# Reading the interface between a minibinder and fumarate hydratase

The binder covered a surface of Bacteroidota fumarate hydratase made of loops and neighbouring helices. Arginines and lysines gave this patch many positive charges, while tyrosines, threonines and isoleucines offered a mix of hydrogen-bonding groups and nonpolar surface.

Target sequence: MGKIAVLTGDLVKSRTIKERDFETVINSLKKTFNELNRKILSNKASFQIYRGDSFQAIIPNLEFALVTAIIIRARLRAFESGYKVIGTKKSDKPINYTYTDARIAIGIGEVSYLGNKISESQGEAFQKSGYLLDNLKKENGRLAIDTPWENINKEFYVESKLADAVISRWTANTAMAVIIHLLDPKKNQNELASVLNITQPALHKRLVTYGNIGCINAFTERYFELMTKAQ

Starting binder, 83 residues: SLEALREEFIAIVKEFDPQYGYEVSEDYLEAVAEFSRDELIEIVEHFYRSVIEENDEEEDPALRAKNARTIRALERLLRELRR

Structure prediction before any mutation:
Amino acid sequence: MGKIAVLTGDLVKSRTIKERDFETVINSLKKTFNELNRKILSNKASFQIYRGDSFQAIIPNLEFALVTAIIIRARLRAFESGYKVIGTKKSDKPINYTYTDARIAIGIGEVSYLGNKISESQGEAFQKSGYLLDNLKKENGRLAIDTPWENINKEFYVESKLADAVISRWTANTAMAVIIHLLDPKKNQNELASVLNITQPALHKRLVTYGNIGCINAFTERYFELMTKAQ
Amino acid sequence: SLEALREEFIAIVKEFDPQYGYEVSEDYLEAVAEFSRDELIEIVEHFYRSVIEENDEEEDPALRAKNARTIRALERLLRELRR
């Protein structure tokens, strides 16, 4: 088999997320996986959540692995919007979230075995993503990429650290604007603003002023270019 | 003290959230009361950015004036937390 991308990640939760809200976060994540598969990944990807708060994805069209990881993080950061719900009983009201997020490690490599389930699959890409996630936990980072090509790894190390700093500042509103932009890159800002029911100047501020979308687009485009050429 | 800074943040949240229909969760307040200094900085920074973005879209001059005061209070709080 050729090379694939494997994403391995786990949730990074604010201590304000309680067990009763966790199921809602997981359901949002599952919905996001399906949307990514249809809109970005040509229905070629396999996603699994395990142990309640960890997940893995097999992405055969590996040039889309980075944008997939960024959209997953943005969706989790956008989940804060749910705390606008009005309620009075402690047991009945949703918990206000400040944010949730994920650590995501992207391993590029060959597979030695693809089972019917992700848990039955093996190979270089799985090993790289797993070891890299462990390093992220130790380094308190949330995004990393490991490939078979050392020159590319040196570049991605720098770009991933910078992108992580940008993503980690996104509020829920900014993250939502980023999601719809990345999922439908052919839509212009007027169309995106209509999706969110806001003005185009407000959409522009969320993407550009607060989101630094130019840096994110530059990284995803560079990643796509390098991965396409290296295949 | 860190406790005084936590109480200041909680007071800011209790004033701001109702302006926009948010209800302040007691579970949230209990969690904030247990945050380390670093955890508090992160949450206050996150809230601060959210307030700025809400105010940037606010058109009511009276609300914009209130939000500007909240923003200044959060900036002072962050300076105290970072000492």

Every structure and effect on binding described here came from a structure prediction model, so each is a presumably reasonable guess and not a measurement.

The binder's third helix ran from the target's R15 and Y99 to its K205, R206 and Y210, with further contacts from the second helix and adjoining loops. Each mutant was compared with the working design, meaning the best so far, initially the starting binder.

## 1. D56E

In the third helix, the binder's D56 formed a salt bridge with target K205 and a hydrogen bond with target Y210. Lengthening it to glutamate was predicted to weaken binding. The salt bridge survived but the hydrogen bond did not, suggesting that the shorter aspartate placed its carboxylate better.

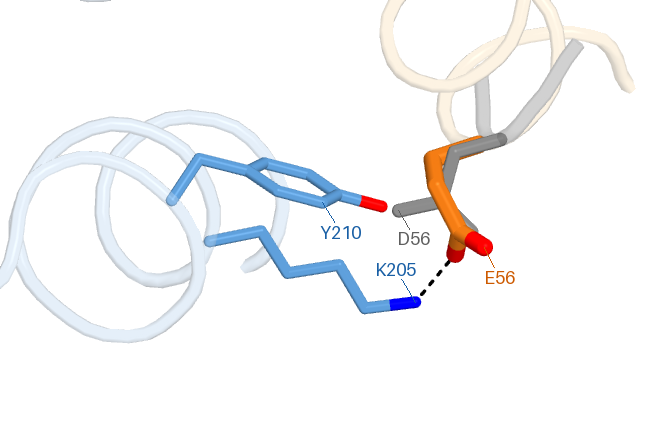
D56E is shown with the old side chain in gray, the new one in orange, and target K205 and Y210 in blue. Only one of the repeated predictions is pictured each time, with dashes for its possible hydrogen bonds; the text counts only contacts that most of the models share.

## 2. S50K

The binder's S50, also in the third helix, only grazed target T171. Lysine was predicted to be harmless, without being a gain, and was not kept. It too made little contact, which may explain the tolerance. Elsewhere, binder D17 gained a hydrogen bond to target N96.

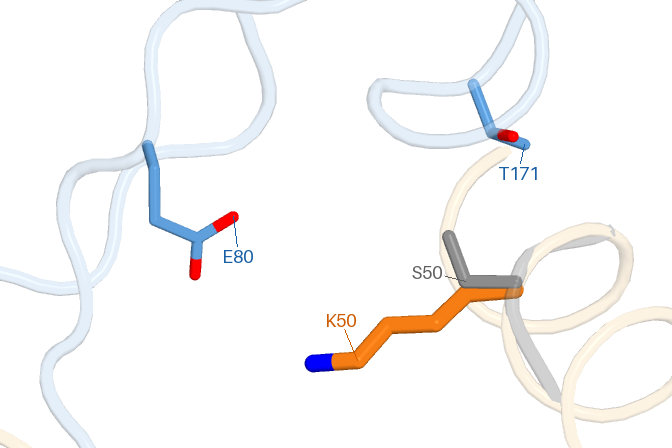
S50K appears beside target E80 and T171.

## 3. E53G

From the third helix, binder E53 hydrogen-bonded to the target's T171 and T174 and rested against its Y210. With glycine, the modelled interface deteriorated severely, and the binder could not be placed reliably. Glycine removes the side chain and favors helices poorly; either effect could have contributed.

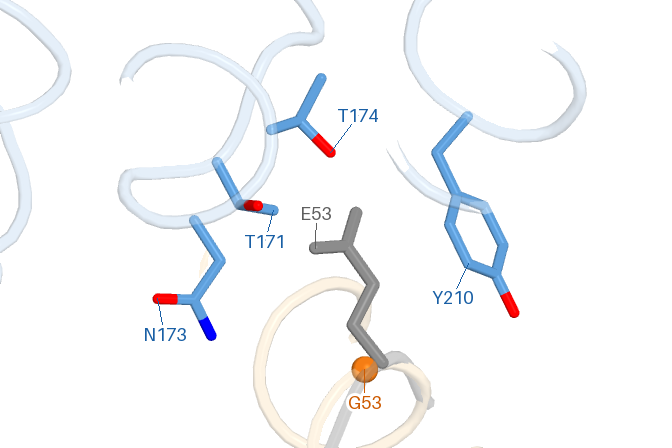
E53G is laid onto the earlier pose, with target T171, N173, T174 and Y210.

## 4. E39A

Early in the third helix, binder E39 made a salt bridge with target R15. Alanine left predicted binding about the same, and glutamate stayed. A39 had no lasting contact, but the binder shifted, bringing its F16 and E54 against target I95. The salt bridge seemed dispensable, or was offset by these contacts.

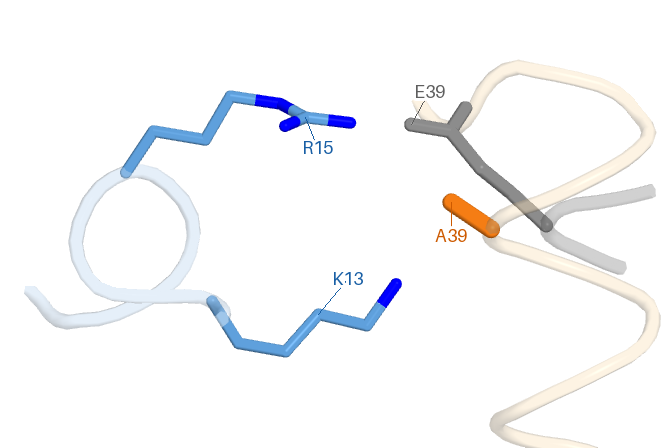
E39A is drawn with target K13 and R15.

## 5. E39P

The same glutamate, the partner of target R15, next became proline. This was predicted to be very harmful, leaving no dependable binding arrangement. Since alanine had been tolerated, the likely problem was the backbone: proline restricts its geometry and lacks an amide hydrogen.

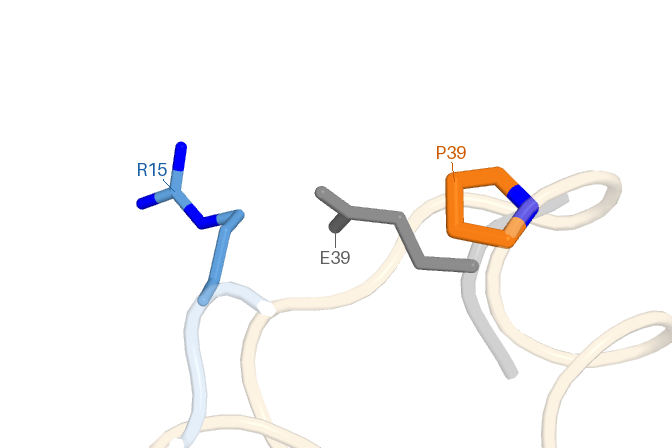
E39P appears next to target R15.

## 6. R49K

The binder's R49, midway along the third helix, lay against target R169 despite their like charges. Lysine was predicted to impair binding greatly, and the binder's position became uncertain. Flat arginine head groups can stack, so lysine may have kept the repulsion while losing the broad contact that compensated for it.

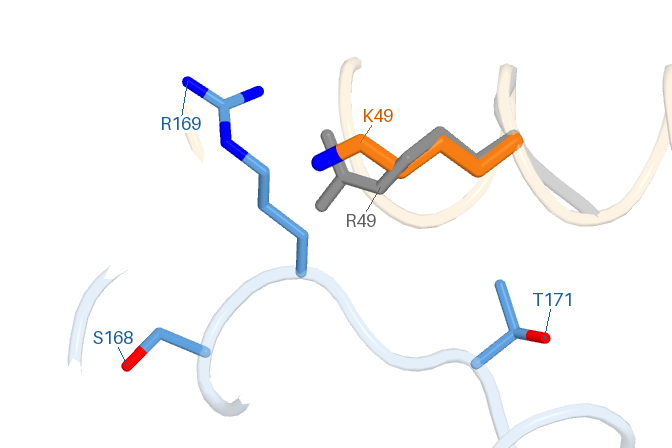
R49K is shown with target S168, R169 and T171.

## 7. E53Y

Tyrosine replaced the binder glutamate that hydrogen-bonded to target T171 and T174. The change was predicted to weaken binding sharply. No trustworthy complex emerged, perhaps because a bulky ring with a hydroxyl could not reproduce the carboxylate's bonding geometry.

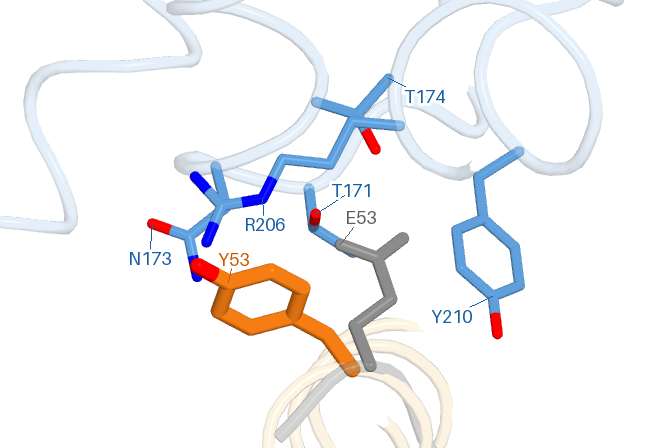
E53Y is overlaid on the earlier pose among target T171, N173, T174, R206 and Y210.

## 8. Y22W

In the loop after the first helix, binder Y22 touched target Y83 and hydrogen-bonded to target K84. Tryptophan was predicted to be roughly neutral and was not adopted. In a shifted pose, it met the target's V85, K93, P94 and I95, while binder F16 and E54 also reached that isoleucine. One set of contacts apparently substituted for another.

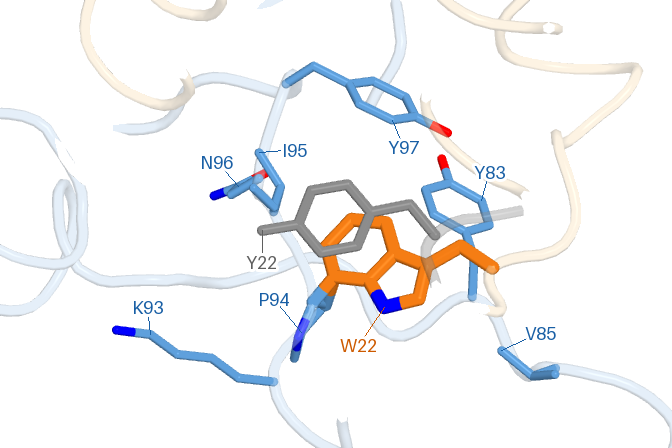
Y22W is shown with target residues including Y83, V85, K93, P94 and I95.

## 9. E53S

Binder E53, with its hydrogen bonds to target T171 and T174, was changed to serine. Here the modelled interface deteriorated badly, with no clear placement for the binder. Although polar, serine is uncharged and was probably too short to reach the threonines.

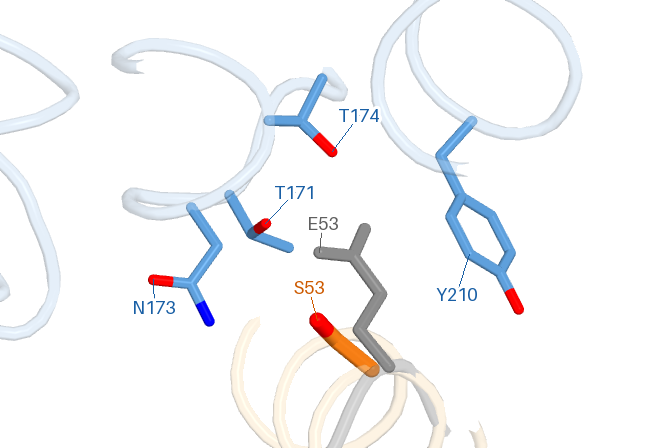
E53S is superimposed on the earlier pose near target T171, N173, T174 and Y210.

## 10. E42K

The binder's E42, in the third helix, formed a salt bridge with target R142 and both touched and hydrogen-bonded to target Y99. Reversing its charge was predicted to be highly harmful. The resulting complex was too uncertain to read, but lysine plausibly turned attraction to that arginine into repulsion.

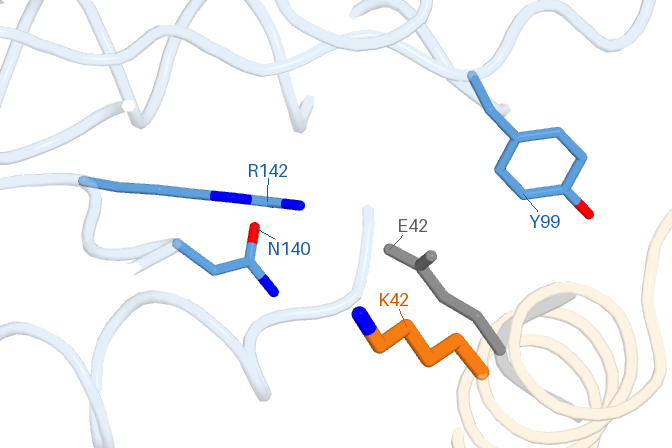
E42K is drawn with target Y99, N140 and R142.

## 11. E53W

Tryptophan took the place of binder E53 beside target T171, T174 and Y210. It was predicted to impair binding severely, and no reliable pose was found. Small, polar and aromatic replacements had all fared alike, suggesting that this site needed glutamate's combination of reach and carboxylate chemistry.

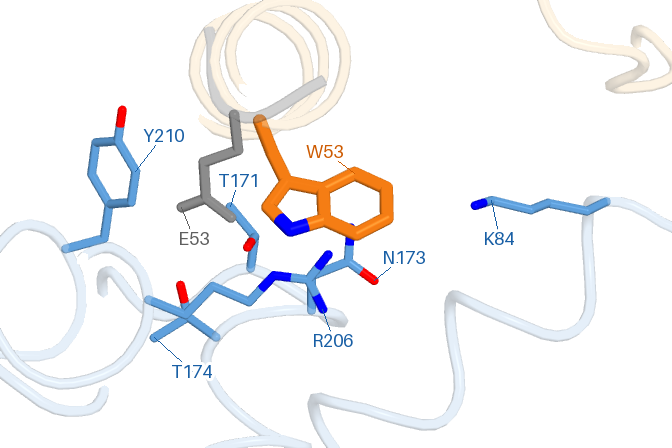
E53W is laid onto the earlier pose, with target K84, T171, N173, T174, R206 and Y210.

## 12. R49F

Binder R49, which leaned on target R169, became phenylalanine. The change was predicted to be harmless but offered no advantage, so arginine stayed. The ring kept that contact, although the binder shifted and its E42 lost the hydrogen bond to target Y99. Together with R49K, this suggested that a flat face mattered more than positive charge.

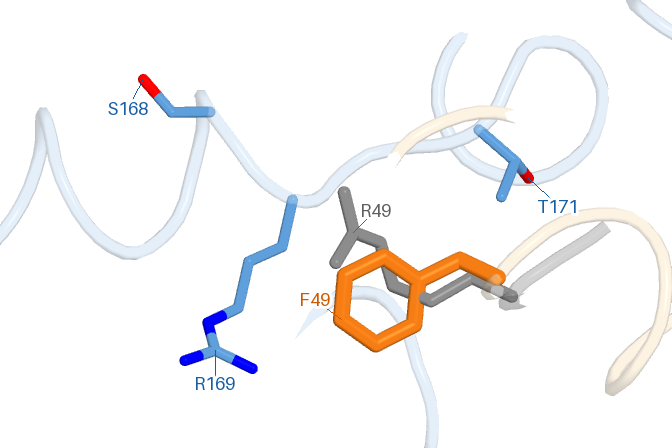
R49F appears with target S168, R169 and T171.

## 13. I43L

In the third helix, binder I43 sat against target Y99. Its isomer leucine was predicted to strengthen binding, and this mutant became the working design. L43 still met that tyrosine, but the pose shifted: binder G21 formed a backbone-to-backbone hydrogen bond with target I86, and binder Y22 reached target V85 and K89. Leucine's different branching may have let the helix settle so that the loop fitted better.

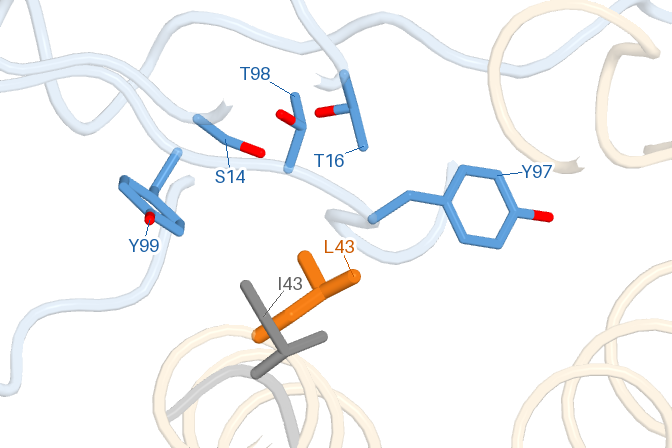
I43L is shown among target S14, T16, Y97, T98 and Y99.

## 14. G21K

In the working design, now carrying L43, loop residue G21 hydrogen-bonded through its backbone to target I86. Lysine made little difference to predicted binding and was not retained. K21 held no steady contact, and binder Y22 lost touch with target K89. These particular loop contacts therefore seemed unlikely to explain the benefit of I43L alone.

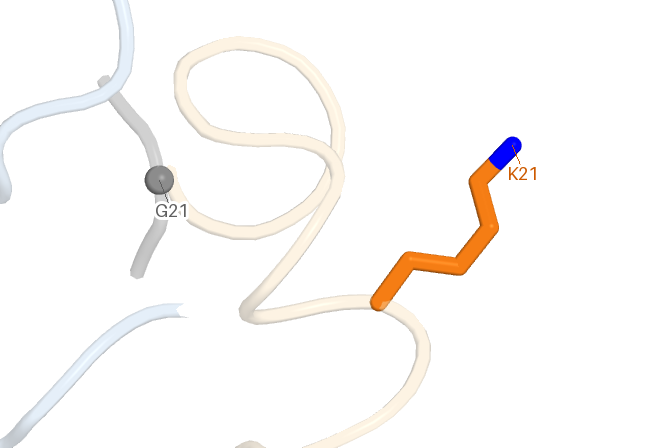
G21K is shown with the old binder laid onto the new pose and no target residue close enough to draw.

## 15. P18S

The binder's P18, in the first helix, brushed target I86. With serine, the modelled interface fared about equally well, and proline remained. S18 made no persistent contact, and backbone hydrogen bonds from binder E23 and S25 to target K84 and G82, respectively, disappeared. This edge of the interface again appeared adaptable.

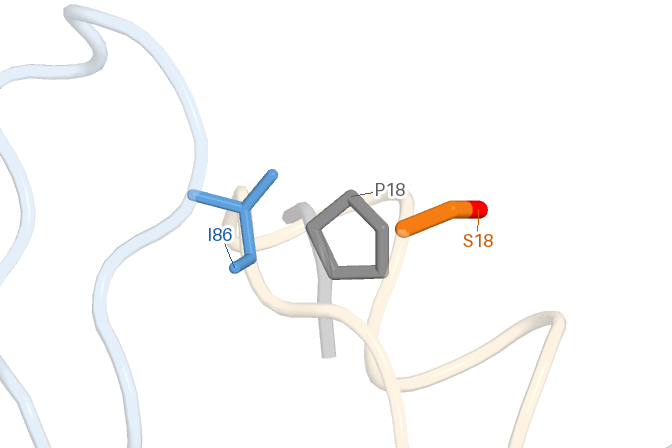
P18S is drawn beside target I86.

## 16. F16M

Binder F16, in the first helix, rested on target I95. Methionine was predicted to be helpful and joined L43 in the working design. M16 itself had no steady target contact, but binder L43 and H46 now met target T98. Meanwhile, binder D17 and Y22 lost contact with target Y97 and Y83, respectively, and binder G21 lost its backbone bond to target I86. The benefit was probably indirect, perhaps through closer seating of the third helix, though the contacts did not settle this.

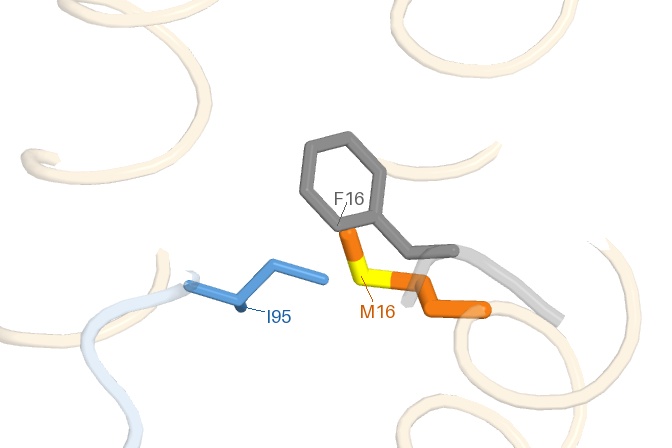
F16M appears alongside target I95.

## 17. Y22E

With M16 and L43 in place, the binder's loop residue Y22 lay against target I95. Glutamate there was predicted to weaken binding greatly. E22 found no stable partner, and the binder shifted: its L43 and H46 left target T98, and its E57 left target A202. Given the earlier tolerance of tryptophan, this position probably needed a large nonpolar surface, which glutamate lacks.

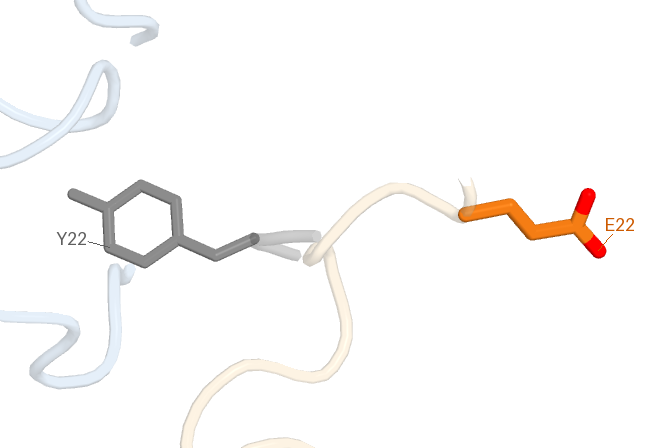
Y22E is shown with the old binder overlaid on the new pose and no target residue near enough to draw.

## 18. I52L

In the working design, third-helix residue I52 made only glancing contact with target Y210. Leucine was predicted to be neutral and was not carried forward. L52 had no consistent target contact, so the position probably contributed little directly.

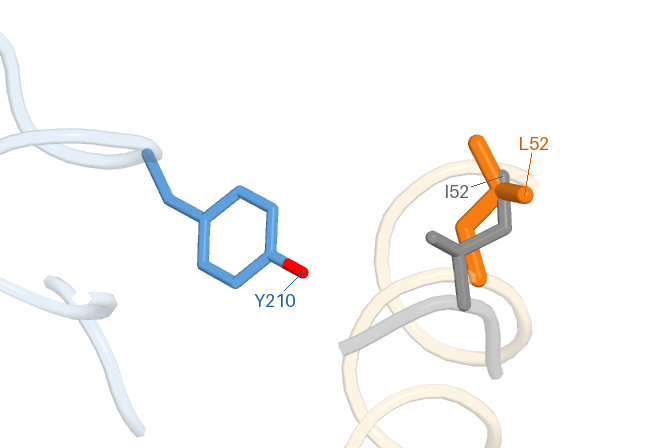
I52L is drawn with target Y210.

## The final design

The best design combined I43L and F16M. Its modelled interface was confidently placed and greatly improved over that of the starting binder.

Final sequence: SLEALREEFIAIVKEMDPQYGYEVSEDYLEAVAEFSRDELIELVEHFYRSVIEENDEEEDPALRAKNARTIRALERLLRELRR

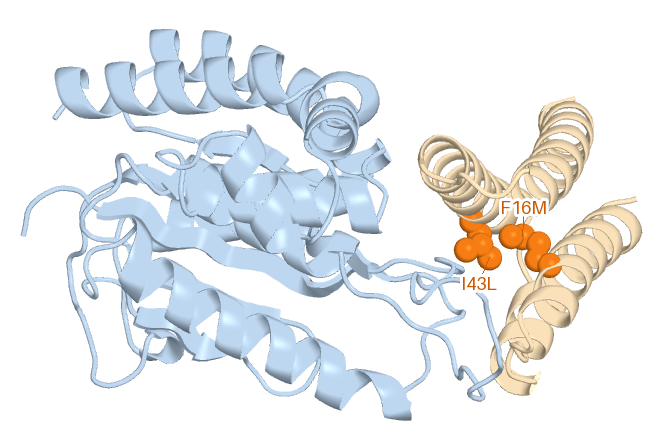
The whole final complex shows the target in pale blue, the binder in pale orange, and the changed side chains M16 and L43 as orange spheres.

## What this target wants from a binder

The predictions favored a helix carrying precisely placed acids. Binder E53 served the target's T171 and T174, binder E42 its Y99 and R142, and the shorter binder D56 its K205 and Y210. Binder E57 paired with target R206 but was never varied, while the salt bridge from binder E39 appeared optional.

Shape seemed to matter elsewhere. The predictions favored a flat side chain, arginine or phenylalanine, at binder position 49 against target R169, and an aromatic ring at binder position 22 near target I95. They preferred leucine at binder position 43, beside target T98, and methionine at binder position 16, despite its lack of steady target contact. Binder positions 18, 21, 50 and 52 each tolerated the one change tried.

The predictions argued against replacing binder E53, reversing the charge of E42, lengthening D56, or putting proline at 39 or lysine at 49. They also disfavored glutamate at 22: even on this positively charged surface, an acid appeared useful only where it could reach a suitable partner.